Reading a lysine-topped surface: mutations in a nanobody against a sorting domain

A lysine near the end of the target chain stands out on this site: a long, positively charged side chain on a strand whose neighbors are mostly greasy. What should a binder place around it? The target is a secretion system C-terminal sorting domain-containing protein from an unclassified member of the Bacteroidota; such domains typically mark proteins for export. The binder is a nanobody, which meets its target mainly through three loops, CDR1, CDR2 and CDR3. Nothing here was measured at the bench: every structure and every outcome is computed.

Target sequence: MTDPCFNYTGVEENVSGTEDFSIFPNPTNGIFLIKSNNGINEIKIYNVLGEKIYKIKDCKQMKSIEINLSYYPKGVYFVKINDNNKIYTQKILIK
Starting nanobody: QVQLVESGGGSVQPGGSLRLSCVVSGYNMNDYVNGWFRQVPGKGLEWVSGIVSSFDETYYADSVKGRFTISQDNAKNTVYLQMNSLKPEDTAMYYCAAFGLDSEYGEFQWYWGKGTQVTVSS

Computed backbone of the complex, before any changes:
């Protein structure tokens, strides 16, 4: 059983951009990376019908997490990220 | 304050057309899914169509594909549903709806209009 909040090497990437987090690639084939300068505690993902289709919690403030939704229908999804202080959201397009 | 106000409902004969309009306020249309649901008397709520204009994506229930077209005009803060080739089965109260993040509560929520009646009968 694989832990959805897995670690990877080299997570200390400095992000000099204007965003506290990023999701890429977008559009995606269903596999995408979520990066956050403040760490990630919880991720929720919703479809265009407002249904929650994916949830990960207890990510232990990891700064980067890979998500695989390649088996889900193509279309727009809404990603909500919680770092215990702030809530961030972004739309993604799975093609 | 999120508000959605529908108009354009009415009575038509089978095969006719109507265009519904929904004027929205209190949110940025590009941040939300904008769409339409309907309710036939005595039945549950049925999703009809949705649009995410920032990705130029539209979605339709199978029952309306090819007959209905959803569109959005950001300059007018308006969502449209063009309904062609109407059937008696399309008779329902049509609700404009929006799905997005409520900044006050920090949760994704649905917002609803009060509905506009569409009646298709000979």
């Amino acid at each position: 059983m694989t832990d959805p909040c897995f670690n990877y090497t080299g997570v200390e990437e400095n992000v000099s951009g204007t965003e506290d987090f990023s999701i890429f690639p977008n559009p995606t084939n269903g596999i995408f990376l979520i990066k956050s300068n403040n760490g990630i505690n919880e991720i929720k993902i919703y479809n265009v019908l407002g249904e929650k289709i994916y949830k990960i919690k207890d990510c232990k403030q990891m700064k980067s997490i890979e998500i695989n939704l390649s088996y889900y229908p193509k279309g727009v999804y809404f990603v909500k990220i919680n770092d215990n202080n702030k809530i961030y959201t972004q739309k993604i397009l799975i093609k | 304050q999120v508000q959605l106000v529908e108009s354009g409902g009415g009575s038509v004969q089978p095969g006719g057309s109507l265009r519904l309009s929904c004027v929205v306020s209190g949110y940025n249309m590009n941040d939300y899914v904008n769409g339409w649901f309907r309710q036939v008397p005595g039945k549950g709520l049925e999703w009809v169509s949705g649009i995410v204009s920032s990705f130029d994506e539209t979605y339709y229930a199978d029952s309306v594909k090819g007959r209905f077209t959803i569109s959005q005009d950001n300059a007018k803060n308006t969502v449209y549903l063009q309904m062609n080739s109407l059937k008696p089965e399309d008779t329902a109260m049509y609700y404009c709806a929006a799905f997005g993040l409520d900044s006050e509560y920090g949760e994704f929520q649905w917002y609803w209009g009060k509905g506009t009646q569409v009646t298709v009968s000979s």

Residues are numbered sequentially along each chain, not by an antibody scheme. The lysine is the target's Lys91. Around it lie Val76, Phe78, Ile92 and Leu93, with Tyr46, Lys80 and Thr89 to one side and a loop, Val48 to Gly50, to another. Each candidate below is compared with the running best, which at first is the starting nanobody.

1. What happens to the starting nanobody when two neighbors in CDR3 change together, glutamate 107 to aspartate and phenylalanine 108 to asparagine? Computed binding goes down, and the running best stays as it is. Before the change, the binder's Glu107 forms a salt bridge with the target's Lys80, while Phe108 packs against Tyr46, Phe78, Lys80 and Thr89. Afterward the model can't place the interface reliably, so no new contacts can be read. Asparagine is smaller and more polar than phenylalanine, probably a poor filler for a largely greasy pocket, but the two mutations aren't separated.

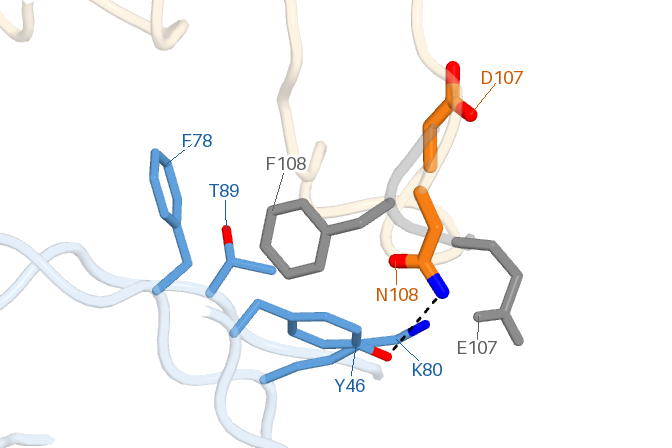
Phenylalanine 108 to asparagine and glutamate 107 to aspartate, with the old side chains in gray, the new ones in orange and the target's Tyr46, Phe78, Lys80 and Thr89 in blue. Here and below, any dashes link polar atoms that lie close in one sampled model; the description keeps to bonds found in a majority of the models.

2. In CDR2, does the starting nanobody need the hydroxyl of its tyrosine? Take tyrosine 59 to phenylalanine, alone. This candidate is expected to be a far weaker binder, and it is set aside. Tyr59 packs on the target's Val48 and Gly75, and its side chain hydrogen-bonds to the backbone of Val76. Phenylalanine keeps the ring but can't make that bond, which may be the cost in this setting. The new pose is too uncertain to show what replaces it.

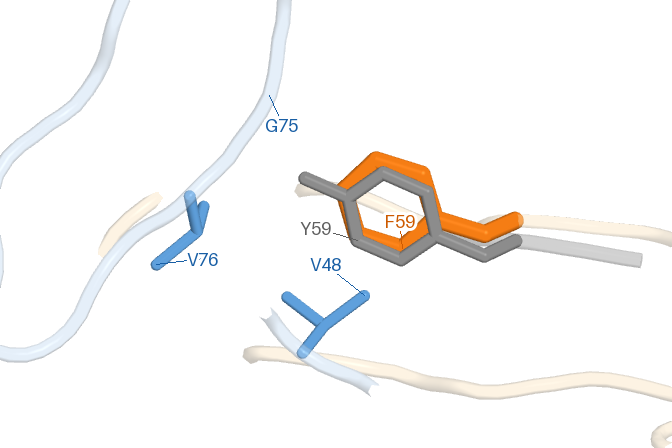
Tyrosine 59 to phenylalanine, with the target's Val48, Gly75 and Val76.

3. Now keep Tyr59 and change two other positions: glutamate 57 to valine in CDR2 and phenylalanine 99 to tryptophan in CDR3. What does the pair do? It is expected to enhance affinity, and the candidate becomes the running best. Glu57 packs on Val76 and Leu93; Val57 keeps only Val76. Phe99 packs on Tyr46 and Gly50, whereas Trp99 hydrogen-bonds through its side chain to the backbone of Val48. Nearby, Leu101 gains contact with Tyr46 and Phe78, but Glu107 loses its salt bridge with Lys80. Valine suits greasy neighbors better than a charged glutamate does, and tryptophan offers a ring that can also hydrogen-bond; either could contribute, and the pair can't be split.

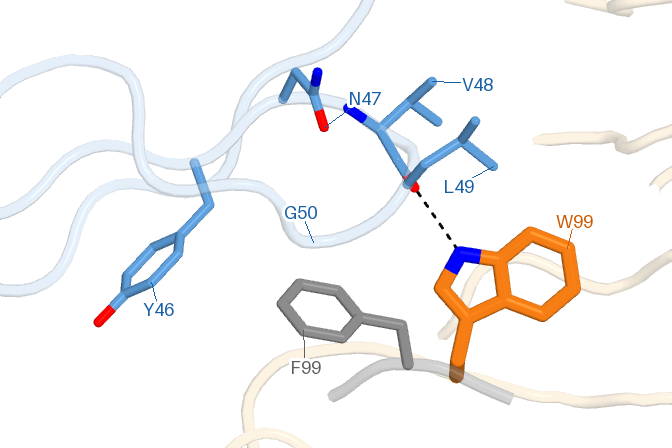
Phenylalanine 99 to tryptophan, with the target's Tyr46, Asn47, Val48, Leu49 and Gly50.

4. Would larger side chains help the running best? Try valine 52 to tyrosine in CDR2 together with serine 103 to leucine in CDR3. Computed binding goes down sharply, and the running best is unchanged. Yet the listed contacts hardly move: position 52 still packs on Val76 and Lys91, and position 103 still only grazes Thr89. A backbone hydrogen bond to Lys91 passes from Asn30 to Asp31. Tyrosine is much bulkier than valine and may crowd its surroundings, though the contacts don't show this and leucine 103 could share the blame.

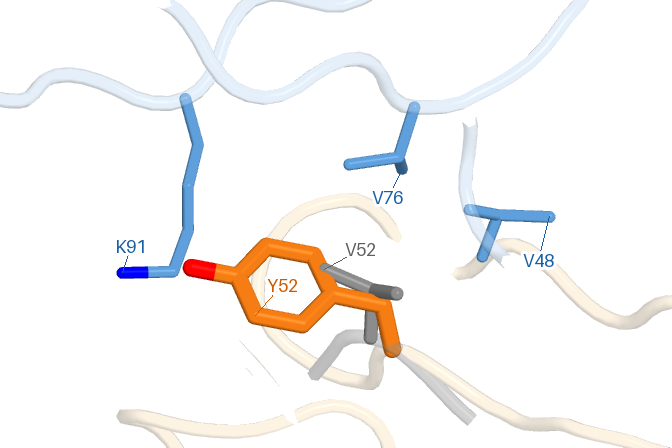
Valine 52 to tyrosine, with the target's Val48, Val76 and Lys91.

5. Asp31, in CDR1, carries a negative charge near the target's lysine. What if it goes, with aspartate 31 to serine as the only mutation? Predicted affinity is essentially unchanged, so the running best stands. Asp31 makes only slight contact with Lys91, while Ser31 gains a backbone hydrogen bond to it. The small effect suggests that the charge of Asp31 does little useful work here.

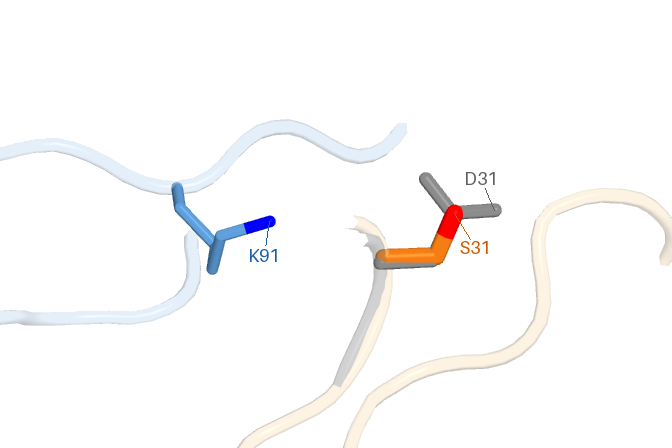
Aspartate 31 to serine, with the target's Lys91.

6. What follows when three loop residues change at once: valine 52 to alanine in CDR2, and tyrosine 105 to serine and glycine 106 to glutamate in CDR3? The candidate is expected to be a far weaker binder and isn't carried forward. Val52 packs on Val76 and Lys91, but the smaller Ala52 reaches only Val76. Position 105 trades a slight touch on Ile87 for one on Lys80. Residue 106 keeps its backbone hydrogen bond to Lys80, and Ser54 even gains a hydrogen bond to Lys91. Lost greasy surface at position 52 is a plausible part of the cost, but three mutations share it.

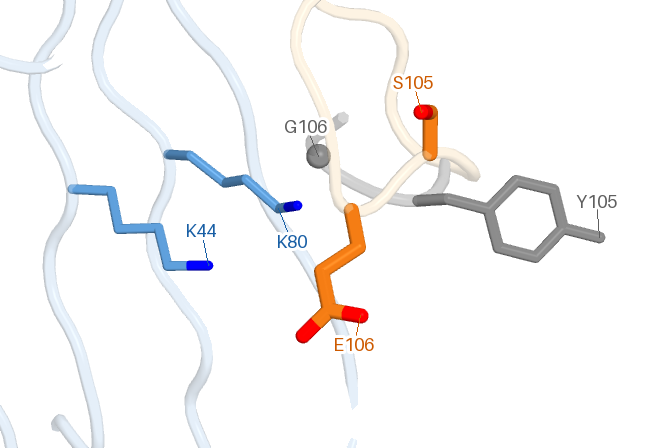
Glycine 106 to glutamate and tyrosine 105 to serine, with the old binder laid onto the new pose and the target's Lys44 and Lys80 shown.

7. Can position 59 take phenylalanine in the running best when other residues change with it? Here tyrosine 59 to phenylalanine joins asparagine 30 to aspartate in CDR1 and serine 54 to glutamate in CDR2. This trio is expected to enhance affinity, and it becomes the running best. Glu54 now packs on Lys91 and forms a salt bridge with it, where Ser54 made only slight contact. Phe59 keeps its packing on Val48 but gives up the hydrogen bond to the backbone of Val76. Asp30 loses the backbone bond to Lys91, and Asp31 picks one up. Opposite charges at 54 and 91 offer a sensible reason for the gain, though not a proven one. Phenylalanine 59, so costly by itself in candidate 2, is evidently tolerable in this company.

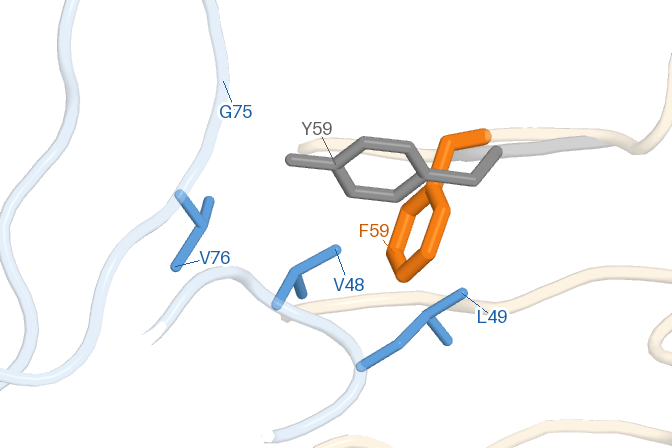
Tyrosine 59 to phenylalanine, with the target's Val48, Leu49, Gly75 and Val76.

8. What if a large ring and a positive charge enter the running best, through aspartate 30 to tryptophan in CDR1 and leucine 101 to lysine in CDR3? Computed binding falls a long way, and the candidate is dropped. Asp30 barely meets Lys91, but Leu101 packs on Tyr46, Phe78, Lys80 and Thr89. The model no longer gives a dependable interface, so the new contacts are unknown. Lysine 101 would put a positive charge where the target already has Lys80, a likely source of repulsion; the part played by tryptophan 30 can't be separated.

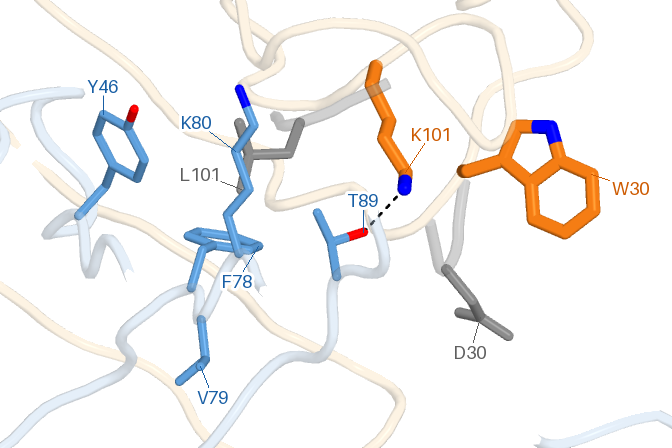
Leucine 101 to lysine and aspartate 30 to tryptophan, with the target's Tyr46, Phe78, Val79, Lys80 and Thr89.

9. In CDR2, is any greasy side chain good enough at position 55? Test phenylalanine 55 to leucine, alone. The predicted loss of affinity is large, and the running best remains. Phe55 packs on Asn26, Val76, Lys91, Ile92 and Leu93; Leu55 holds only Lys91 and Ile92. Elsewhere, Val33 loses Val48, and both Trp47 and Trp99 lose Leu49. Leucine is greasy but lacks the broad, flat ring, which probably explains the narrower reach.

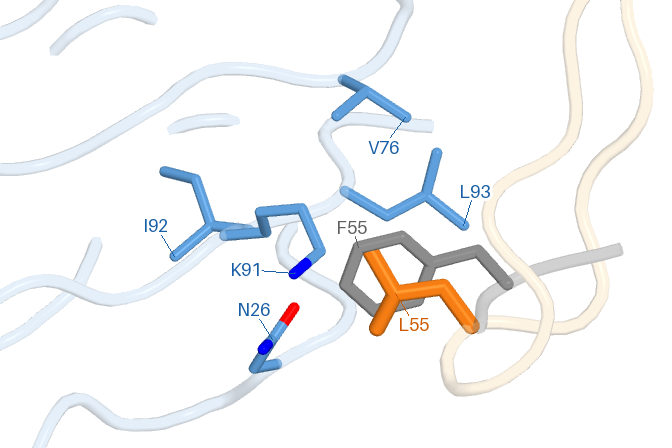
Phenylalanine 55 to leucine, with the target's Asn26, Val76, Lys91, Ile92 and Leu93.

10. How much does one extra carbon matter in CDR2? Let valine 52 to isoleucine be the sole mutation. A great deal, by prediction: the candidate is expected to bind far more weakly, and it goes no further. Ile52 packs on Val76 and Lys91 just as Val52 does. The only listed shift is at Leu49, where contact passes from Trp99 to Trp110. The contacts don't account for so large a drop; a tight fit around position 52 is one possibility.

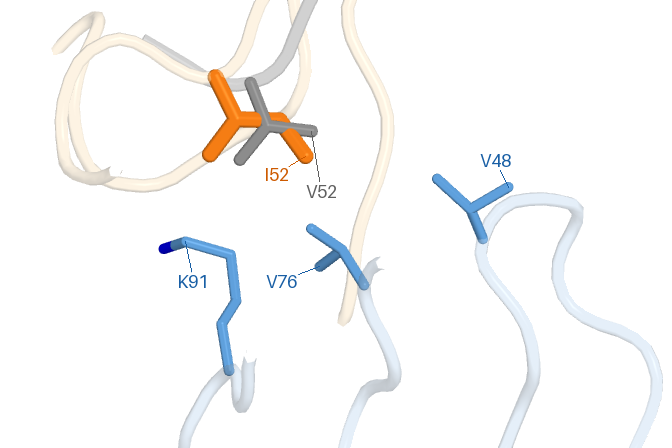
Valine 52 to isoleucine, with the target's Val48, Val76 and Lys91.

11. What do three changes within CDR2 do together: glutamate 54 to serine, valine 57 to alanine and phenylalanine 59 to tyrosine? They are expected to reduce affinity severely, and the running best holds. Ser54 loses the salt bridge and the packing on Lys91. Ala57 only brushes Val76, where Val57 packs on both Val76 and Leu93. Tyr59, by contrast, gains contacts with Gly75 and Val76 and a side-chain hydrogen bond to Val76's backbone. Those gains don't make up for the rest; lost charge pairing and lost greasy surface are both reasonable suspects.

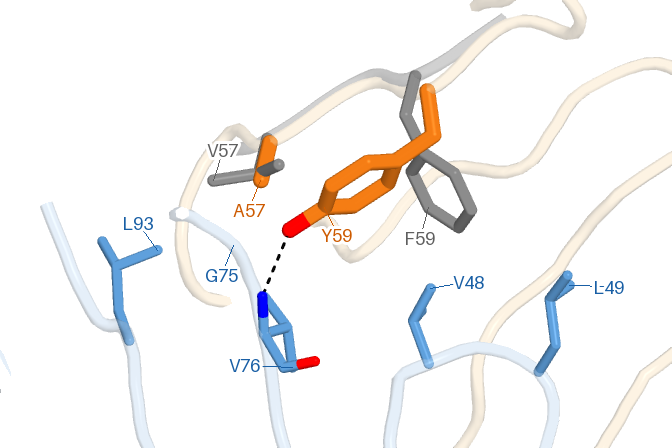
Phenylalanine 59 to tyrosine and valine 57 to alanine, with the target's Val48, Leu49, Gly75, Val76 and Leu93.

12. Does the running best have room for valine 33 to leucine in CDR1 along with serine 103 to tyrosine in CDR3? Apparently not: this is predicted to be a much weaker binder, and it is left behind. Leu33 still packs on Val48 and Phe78, and Tyr103 still only skims Ile87 and Thr89. What disappears is the packing of Trp47 and Trp99 on Leu49. Both new side chains are larger, so crowding may disturb the neighbors, but the contacts don't say which one is responsible.

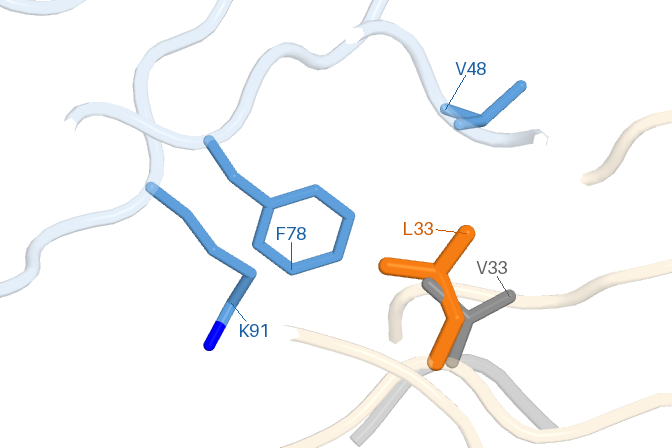
Valine 33 to leucine, with the target's Val48, Phe78 and Lys91.

13. What if two ring positions return to their starting residues, with phenylalanine 59 to tyrosine in CDR2 and tryptophan 99 to phenylalanine in CDR3? Computed binding goes down, and the running best is kept. Tyr59 recovers its hydrogen bond to the backbone of Val76, and Glu107 recovers its salt bridge with Lys80. Against that, Phe99 packs on Tyr46 and Gly50 but lacks Trp99's hydrogen bond to Val48 and its packing on Leu49. Asp31 loses its backbone bond to Lys91, Phe55 loses Asn26, and Val57 loses Leu93. Phenylalanine has no hydrogen-bonding group in its side chain, which may explain part of the loss.

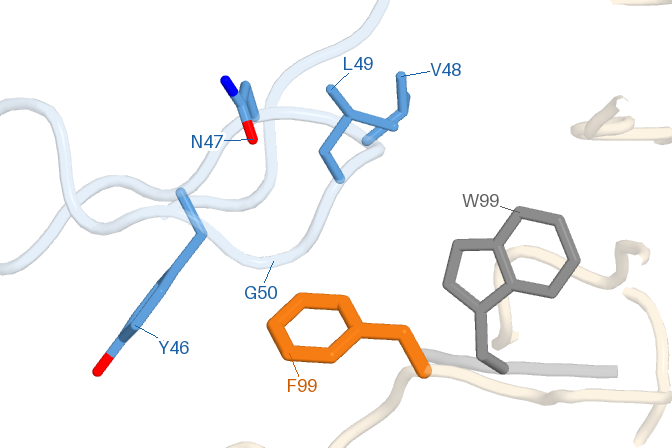
Tryptophan 99 to phenylalanine, with the target's Tyr46, Asn47, Val48, Leu49 and Gly50.

14. Could a branched side chain serve at position 55 of CDR2? Here phenylalanine 55 to isoleucine stands alone. The candidate is expected to be a far weaker binder, so nothing carries over. Ile55 only grazes Asn26, Ile92 and Leu93 and no longer meets Val76 or Lys91. As with leucine, Val33 loses Val48, and Trp47 and Trp99 lose Leu49. Again, the missing aromatic ring is the likeliest reason.

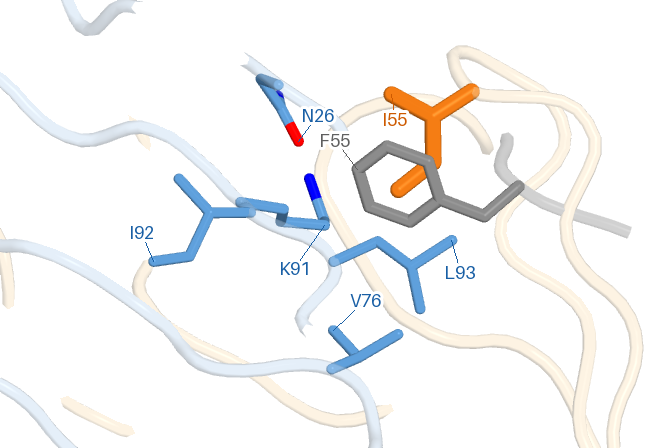
Phenylalanine 55 to isoleucine, with the target's Asn26, Val76, Lys91, Ile92 and Leu93.

15. And a charge at position 59? Phenylalanine 59 to glutamate in CDR2 is paired with tryptophan 99 to phenylalanine in CDR3. Predicted affinity drops heavily, and the running best survives. Phe59 packs on Val48, but Glu59 finds no steady partner on the target. Phe99 just touches Val48 and Phe78, without Trp99's hydrogen bond or its contact with Leu49. A charged side chain is a poor match for greasy Val48, though the change at 99 may matter as well.

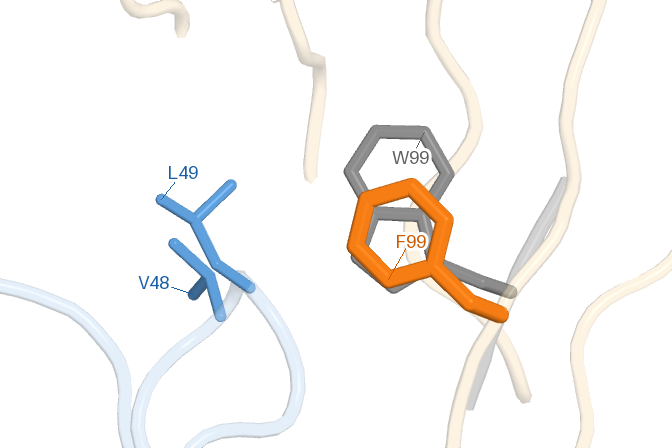
Tryptophan 99 to phenylalanine, with the target's Val48 and Leu49.

16. What does a side chain add where CDR3 has none, with glycine 100 to asparagine as the single mutation? Computed binding goes up, and this candidate becomes the running best. Gly100 barely reaches Phe78; Asn100 makes slight contact with Phe78 and Lys91. Glu54 loses its packing on Lys91 but keeps the salt bridge. The gain belongs to this mutation, yet such faint contacts don't really explain it.

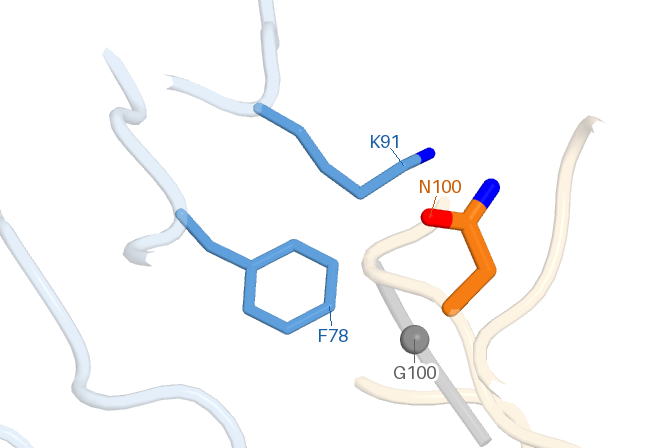
Glycine 100 to asparagine, with the target's Phe78 and Lys91.

The overall best is therefore the nanobody from candidate 16, expected to bind far more strongly than the starting one. It carries asparagine 100 along with aspartate 30, glutamate 54, valine 57, phenylalanine 59 and tryptophan 99.

Best nanobody: QVQLVESGGGSVQPGGSLRLSCVVSGYNMDDYVNGWFRQVPGKGLEWVSGIVSEFDVTFYADSVKGRFTISQDNAKNTVYLQMNSLKPEDTAMYYCAAWNLDSEYGEFQWYWGKGTQVTVSS

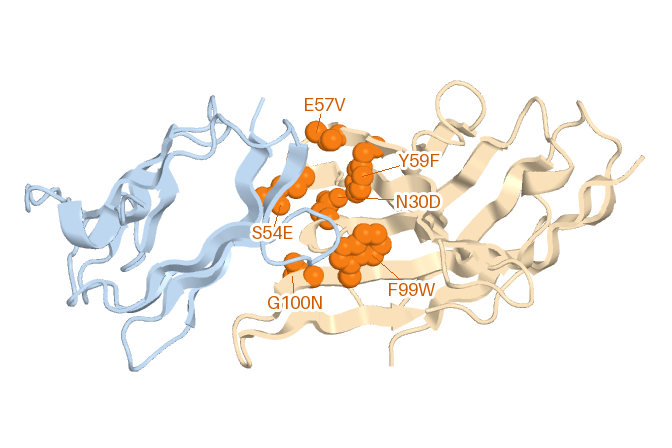
The whole complex, with the target in pale blue, the binder in pale orange and the side chains that differ from the start as orange spheres.

What does this target want from a binder? The predictions favor a greasy, closely fitted surface with a few well-placed polar contacts. The clearest demand is at position 55: phenylalanine spans Asn26, Val76, Lys91, Ile92 and Leu93, and leucine and isoleucine each fail to replace it when tested alone. Position 52 favors valine. Isoleucine alone is costly, while alanine and tyrosine fare badly in mixed candidates.

Other lessons are less certain because mutations came together. Glutamate 54 suits Lys91 by charge, and valine 57 suits Val76 and Leu93. Tryptophan 99 appears helpful beside Val48 and Leu49, and valine 33 seems better left unenlarged. Leucine 101 and phenylalanine 108 cover the greasy area around Tyr46 and Phe78, where lysine and asparagine look like poor substitutes. At position 59, an aromatic ring fits Val48, but the choice between tyrosine and phenylalanine depends on the rest of the binder; glutamate is best avoided. Asparagine 100 helps by itself, for reasons the contacts leave open.

Contacts shouldn't simply be counted, either. The salt bridge from Glu107 to Lys80 is absent from the improved candidate 3 and present in the weaker candidate 13. For this target, the predictions favor protecting the fit around Phe55 and Val52 first, then adding charge opposite Lys91.